# Engineering an antibody Fv against a YmgB/AriR family regulator

The target was a protein of the YmgB/AriR family of biofilm development regulators, from Erwiniaceae. Its site was a largely helical surface, with a hydrophobic patch beside a cluster of charged and polar side chains.

Target sequence: MPQTRVGPALQNYLDSPDEQYATEAAIIGSIVRKLVATTGHVNNRAIILALVNELESKNNPIHQDVLRNCLQIVVGHTPDENN

Starting Fv: VH: EVQLQESGPGLVKPGGSLSLSCAASGFTFSDHDMSWVRQTPERGLEWVAYIRRTGRTYYAPSTVKGRFTVSRDNAKNTLYLQMNSLTSEDTAVYYCAAESPKAPGRLAYWGQGTLVTVSS VL: DIQMTQSPASLSASVGDRVTITCRASENIILLLAWYQQKPGKSPKLLVYNEDKLEEGVPSRFSGSGSGTDFSLTISSLQPEDFATYYCQHGLFDNITFGSGTKLEIK

Modelled complex:
Amino acid sequence: MPQTRVGPALQNYLDSPDEQYATEAAIIGSIVRKLVATTGHVNNRAIILALVNELESKNNPIHQDVLRNCLQIVVGHTPDENN
Amino acid sequence: EVQLQESGPGLVKPGGSLSLSCAASGFTFSDHDMSWVRQTPERGLEWVAYIRRTGRTYYAPSTVKGRFTVSRDNAKNTLYLQMNSLTSEDTAVYYCAAESPKAPGRLAYWGQGTLVTVSS
Amino acid sequence: DIQMTQSPASLSASVGDRVTITCRASENIILLLAWYQQKPGKSPKLLVYNEDKLEEGVPSRFSGSGSGTDFSLTISSLQPEDFATYYCQHGLFDNITFGSGTKLEIK
């Protein structure tokens, strides 16, 4: 079973996402799987970077809104434990 | 030419209410998320409110909690800020600002600002 | 809640000087840091975003650097039009925070 280094708060959300954000949860899950497949591991920082880079390439307003929702979900479920 | 122009009255007594508006031109307003940011000499720049192009809103929790409402009318290219229960701490220059659609956290366009004075 | 502390609060310098202004975050921050310039009586103007990306039309003498908690804006050769107040900014959507500001004055 592959282990991710996705933060516990984000992982809990992705395991049972709000119905209204099912598309966003699927996109975040796809990024996680891609990062694991290409680098062997993942963390919330890598997910945020991938979302920012993907957003810079999108011109469609609907795609941009979905990617911005993804960012809000990941950032909002990234606990601040460095203090 | 991109322009954001704040308008609204400048003077109100404590406990009063005030509405600000911000008219946009020279870009596709409906594609941009929008912010209100205020400024005083003592506190510098302070984020007040954010509204997504879809209408979802966010507020700075300790300074505006329950007192301010941001809204937008995409058909009129106009951003609004309703301010209630004002105190002297709300005296500031208020700016509207637009975020680039491709770069979150990047406030690329700013208005000229409008002074709000809350004084007896 | 992340606080952004800028240093110095005020700085005097001469045309031609190399100037570095710093911004320190109370916690590690990820990617979303911007720098703004504000001249007296004017609104803020974006200079740098995503830590080190120069906004279109901004002179190349401006550069951003740093990571984690420590970030800098450098002006490599100060010009007369660069005397202003500079702000860093972190966050997006629902958590936007500005630094305290650094006023750059003519010596």

All structures here were computed models of the complex, and every binding outcome was predicted from them rather than measured. Binder residues carry the label VH or VL and are numbered sequentially along each chain, without an antibody numbering scheme. Unlabelled residues belong to the target.

In the starting model, VH covered most of the polar cluster. VH D33 formed a salt bridge with R68, while CDR-H2 reached Y21, P61, Q64, D65, N69 and Q72. VL lay against the hydrophobic side chains of I48, L49, L71 and V75. Each variant was made from the working design, the best found up to that point, and compared with it.

## CDR-H1 and the rim near P61

The first variant, VH D31Y, was predicted to bind better than the starting Fv. The aspartate had only grazed P61, and the tyrosine made no lasting contact, so local contacts did not explain the gain. Elsewhere, VH Y50 gained a hydrogen bond to R68, the backbone of VL I29 gained one to R45, and VL K53 formed a salt bridge with E56. The edit may have changed how the Fv settled on the target. It was carried into the working design.

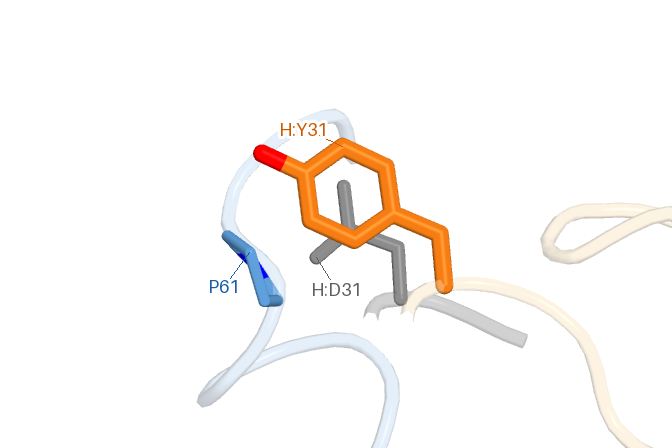
VH D31Y is shown near target P61, with the old side chain in gray, the new one in orange and the target in blue. Throughout, dashed lines are the polar contacts of just the one model drawn; the text goes by what most predictions agree on, which may be fewer bonds.

## The loops over the helical face

Combining VH R52L with VL F93L was predicted to be very harmful. VH R52 had hydrogen-bonded to N69 and the backbone of D65, and VL F93 had rested against L71 and Q72. The variant could not be placed reliably on the target. A leucine side chain offers neither hydrogen bonds nor a broad aromatic face, so either edit could have been responsible.

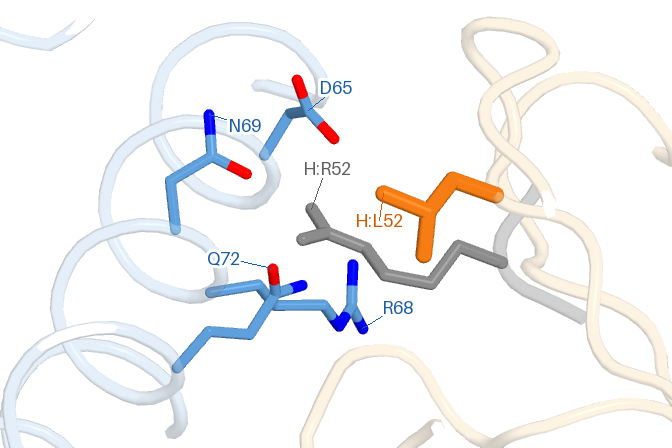
VH R52L is shown with target D65, R68, N69 and Q72.

VL L31V was predicted to be harmless, though no improvement. In the working design the leucine lay against V75, whereas the valine lay against L49. One hydrophobic contact apparently stood in for another, and the leucine was retained.

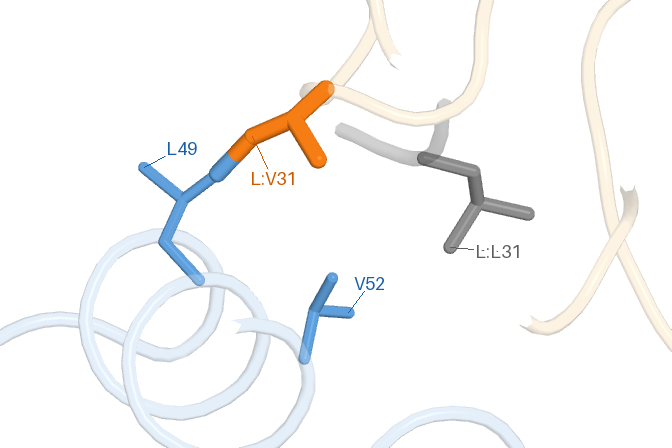
VL L31V is shown near target L49 and V52, with the old binder superimposed on the new pose.

Predicted binding was also about the same with VH S100D. The serine's backbone had hydrogen-bonded to R68, which the aspartate only brushed, so placing an acid near this arginine did not produce a salt bridge. The links from VL I29 to R45 and from VL K53 to E56 disappeared without evident cost. The edit was not kept.

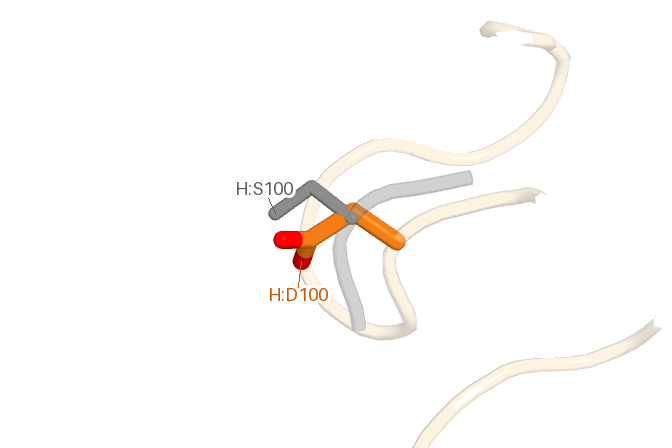
VH S100D is shown with no target residue close enough to be drawn.

The variant carrying VH R53L and VL K53H was predicted to bind worse. VH R53 had paired with D65, hydrogen-bonded to Q64 and the backbone of P61, and leaned on that proline. Leucine merely skimmed this polar surface. The histidine, meanwhile, lost the salt bridge from VL K53 to E56 and found no stable partner. Each edit removed a positive charge facing a target acid, a plausible cause of the decline, but their effects could not be separated.

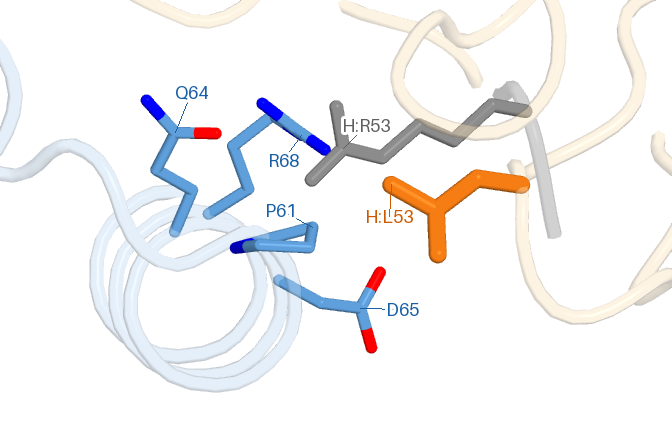
VH R53L is shown with target P61, Q64, D65 and R68.

VH A103D was predicted to bind far worse. The alanine had made only glancing contact with R68, yet the variant yielded no dependable model of the complex. In the earlier pose this position lay near E56, so the aspartate may have brought like charges together or been too large and polar for the space.

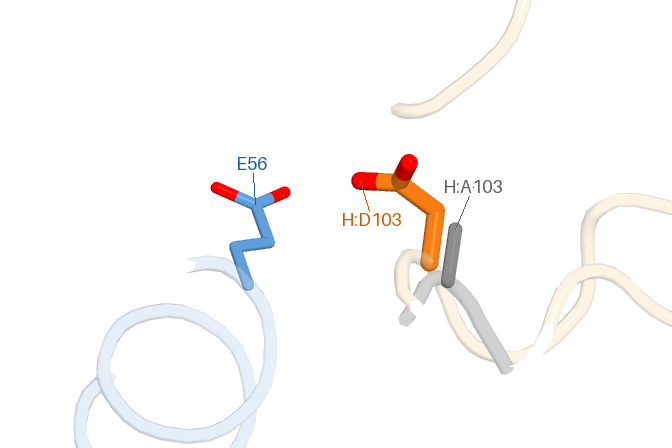
VH A103D is shown near target E56, with the variant superimposed on the earlier design's pose.

The single edit VH R52P was predicted to be harmful. The hydrogen bonds to N69 and the D65 backbone vanished, and the proline made no lasting contact in their place. Neighbouring VH R53 also stopped leaning on P61. Together with the earlier leucine variant, this suggested that the position suited a long hydrogen-bond donor, although proline might also have distorted the loop.

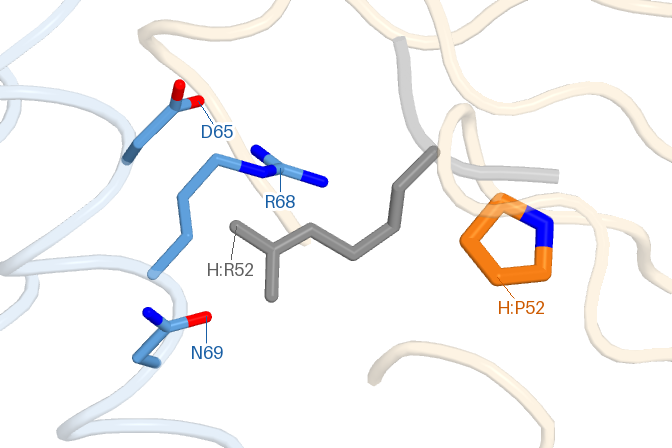
VH R52P is shown with target D65, R68 and N69.

## CDR-L1 and CDR-L2 around the hydrophobic patch

With VL L32I, the Fv was predicted to bind about as well as before. Leucine and isoleucine both rested on V52, consistent with a contact that tolerated either branching pattern. The working design still differed from the start only by VH D31Y.

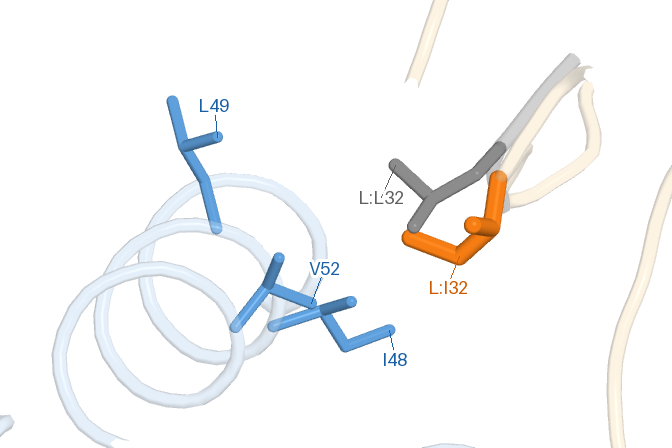
VL L32I is shown with target I48, L49 and V52.

VL K53Q was predicted to be strongly harmful. The lysine had formed a salt bridge with E56, and with neutral glutamine no convincing binding arrangement emerged. Lost charge pairing may have contributed, as in the variant containing VL K53H. It was an incomplete explanation, however, because the same bridge had disappeared harmlessly with VH S100D.

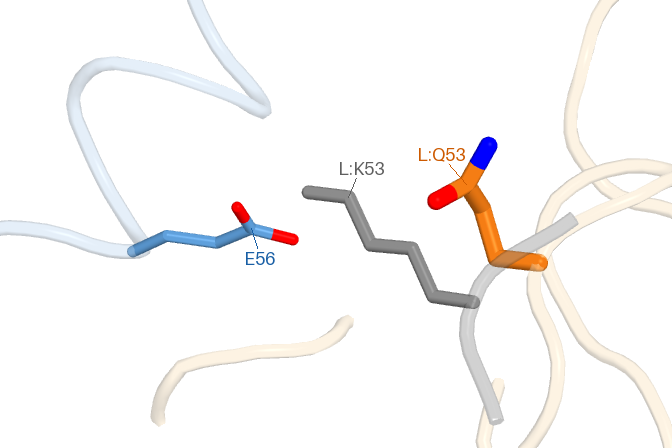
VL K53Q is shown with target E56.

The edit VL I29Q left predicted binding essentially unchanged. A backbone hydrogen bond to R45 gave way to contact between the glutamine and D80, and VL L32 lost its contact with V52. These changes seemed to balance, and the edit was set aside.

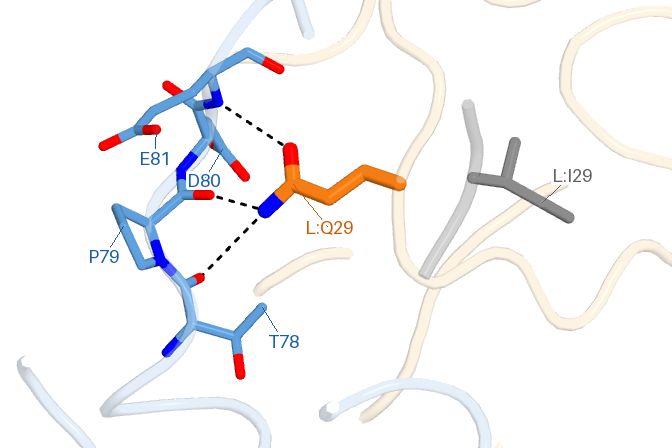
VL I29Q is shown near target T78, P79, D80 and E81, with the old binder superimposed on the new pose.

At the adjacent position, VL I30V was predicted to be helpful. The isoleucine had touched T78 and made a backbone hydrogen bond to R45, while the valine nestled against R45, I48 and T78. VL L31 also gained contact with V52, and VH P104 with L71, although VH S100 and VL I29 lost their backbone hydrogen bonds. The smaller side chain probably let the hydrophobic surfaces fit more closely. This edit joined VH D31Y in the working design.

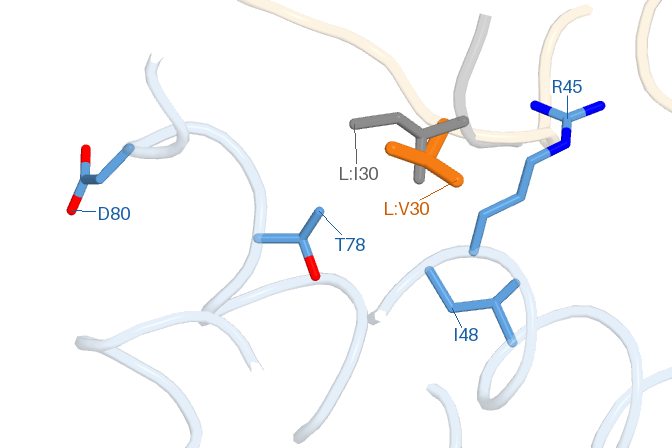
VL I30V is shown with target R45, I48, T78 and D80.

## CDR-L3 and its neighbours around Q72

VL L31V together with VL D94Y was predicted to bind worse than the new working design. VL L31 had by then covered I48, L49 and V52, but the valine touched E81 instead. VL D94 had lain against Q72 and hydrogen-bonded to it, whereas the tyrosine only brushed Q72 and G76. Although VL L31V had been harmless alone, that result preceded VL I30V, so the loss could not be assigned to the tyrosine with certainty.

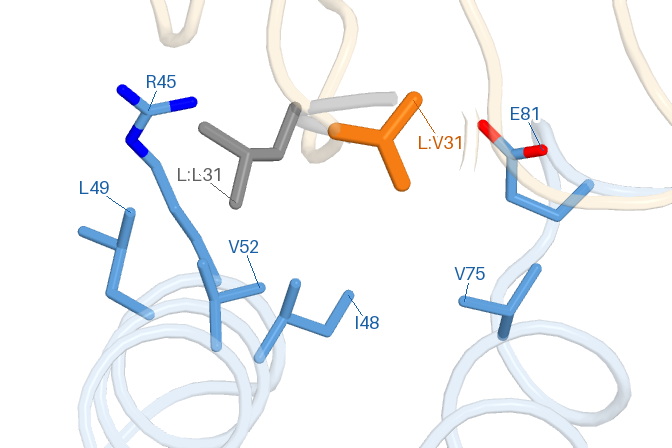
VL L31V is shown with target R45, I48, L49, V52, V75 and E81.

VL F93R was predicted to be neutral. Like the phenylalanine, the arginine lay along R68 and Q72, and it added hydrogen bonds to N69 and Q72. It also brought a positive charge close to R68, while the hydrogen bonds from VH Y50 to R68 and from VH R52 to the D65 backbone were lost. Gains and penalties apparently cancelled, and the phenylalanine stayed.

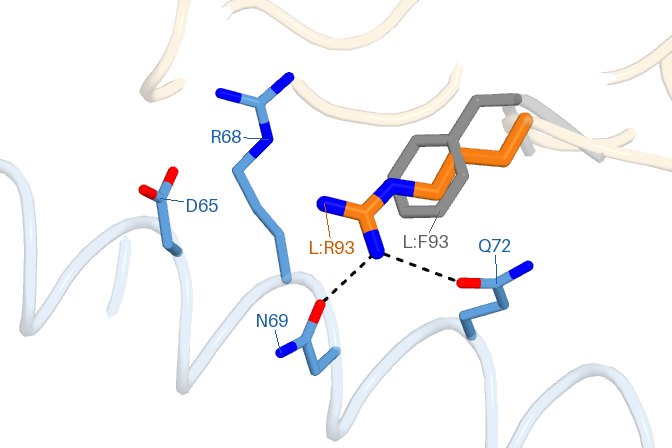
VL F93R is shown with target D65, R68, N69 and Q72.

Pairing VH R53Y with VL F93Y gave a variant predicted to bind much worse. VH R53 had engaged P61, Q64 and D65, and VL F93 had covered R68 and Q72, but the new complex was too uncertain to interpret. Tyrosine could not have preserved the salt bridge with D65, which echoed the variant containing VH R53L. The hydroxyl added in VL could also have contributed.

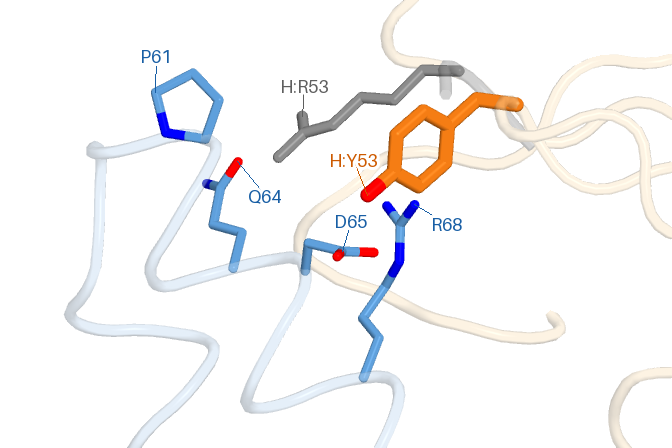
VH R53Y is shown with target P61, Q64, D65 and R68.

VL L92M was predicted to be very harmful. The leucine had sat against L71 and Q72, the methionine sat against L71 and V75, and VL D94 no longer pressed on Q72. These modest shifts did not explain so large a loss. A preference for the branched, less flexible leucine was one possibility.

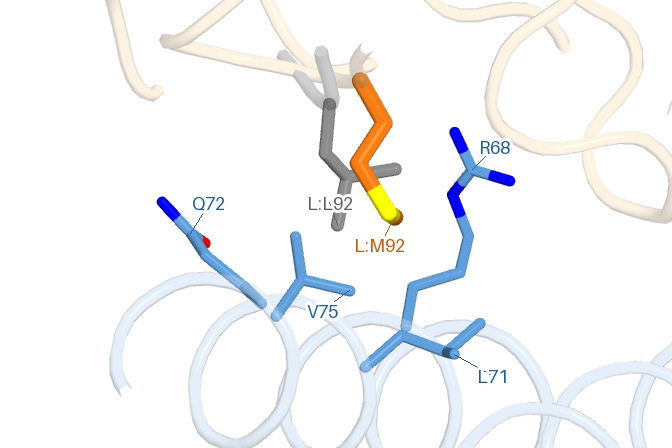
VL L92M is shown with target R68, L71, Q72 and V75.

With VH R56K and VL F93L, the Fv was predicted to bind far worse. VH R56 had hydrogen-bonded to Y21, and VL F93 had rested on R68 and Q72. No trustworthy placement was found for the variant. The shorter lysine may have failed to reach Y21, or leucine may have fitted poorly in VL. Both variants containing VL F93L had fared badly, but neither tested it alone.

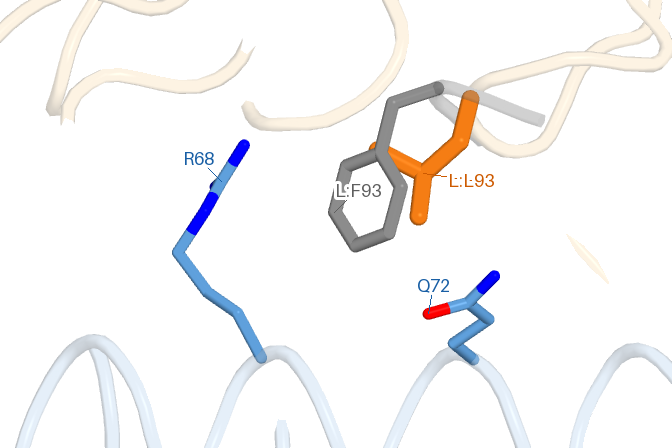
VL F93L is shown near target R68 and Q72, with the variant superimposed on the earlier design's pose.

The combination of VH Y50S and VL F93M was predicted to bind better. Both positions lost contact: the serine gave up the tyrosine's hydrogen bond to R68, and the methionine only grazed Q72, where the phenylalanine had covered R68 and Q72. Around them, VH E99 settled against R68 and VH T54 against D65, and VH R52 gained a hydrogen bond to Q72 as VL D94 lost its own. Removing the aromatic rings may have let VH approach the helix more closely, though neither edit could be credited alone. Both were kept.

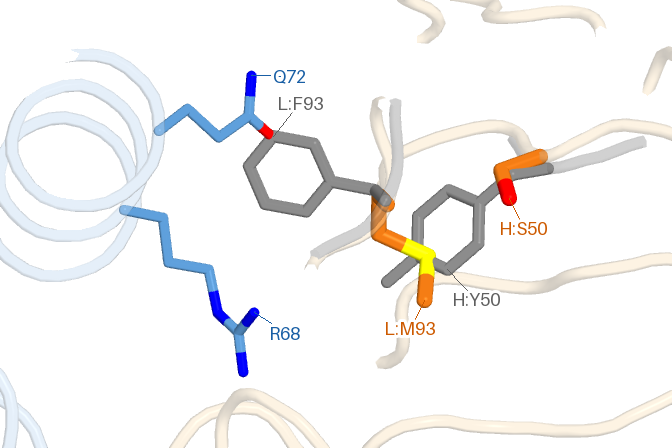
VL F93M and VH Y50S are shown with target R68 and Q72.

## The interface as a whole

The best design carried VH D31Y, VH Y50S, VL I30V and VL F93M. It was predicted to bind far better than the starting Fv, and its interface was modelled with confidence.

Final Fv: VH: EVQLQESGPGLVKPGGSLSLSCAASGFTFSYHDMSWVRQTPERGLEWVASIRRTGRTYYAPSTVKGRFTVSRDNAKNTLYLQMNSLTSEDTAVYYCAAESPKAPGRLAYWGQGTLVTVSS VL: DIQMTQSPASLSASVGDRVTITCRASENIVLLLAWYQQKPGKSPKLLVYNEDKLEEGVPSRFSGSGSGTDFSLTISSLQPEDFATYYCQHGLMDNITFGSGTKLEIK

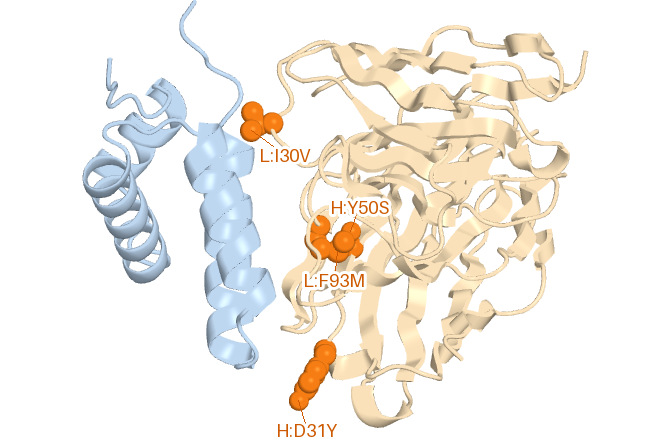
The whole final complex is shown with the target in pale blue, the binder in pale orange and the side chains that differ from the start as orange spheres.

Over the polar cluster, the predictions favored complementary charges and long hydrogen-bond donors. VH D33 and VH E99 formed salt bridges with R68, which also bonded to the CDR-H3 backbone. VH R52 reached D65, N69 and Q72, VH R53 engaged P61, Q64 and D65, and VH R56 bonded to Y21. Every variant replacing one of these arginines was predicted to bind worse, although only VH R52 was edited alone.

Over the hydrophobic patch, they favored compact aliphatic side chains: VL V30 and VL L31 around I48 and L49, VH P104 against V52, L55 and L71, and VL L92 against L71 and V75. They also preferred tyrosine to aspartate at VH position 31, and serine at VH position 50 together with methionine at VL position 93, apparently through indirect effects on fit.

The changes to avoid, on these predictions, were removing the CDR-H2 arginines, placing aspartate at VH position 103, replacing VL K53 with a neutral residue, and exchanging VL L92 for methionine. Leucine or tyrosine at VL position 93 and tyrosine at VL position 94 also warranted caution, though the evidence against them came only from paired edits.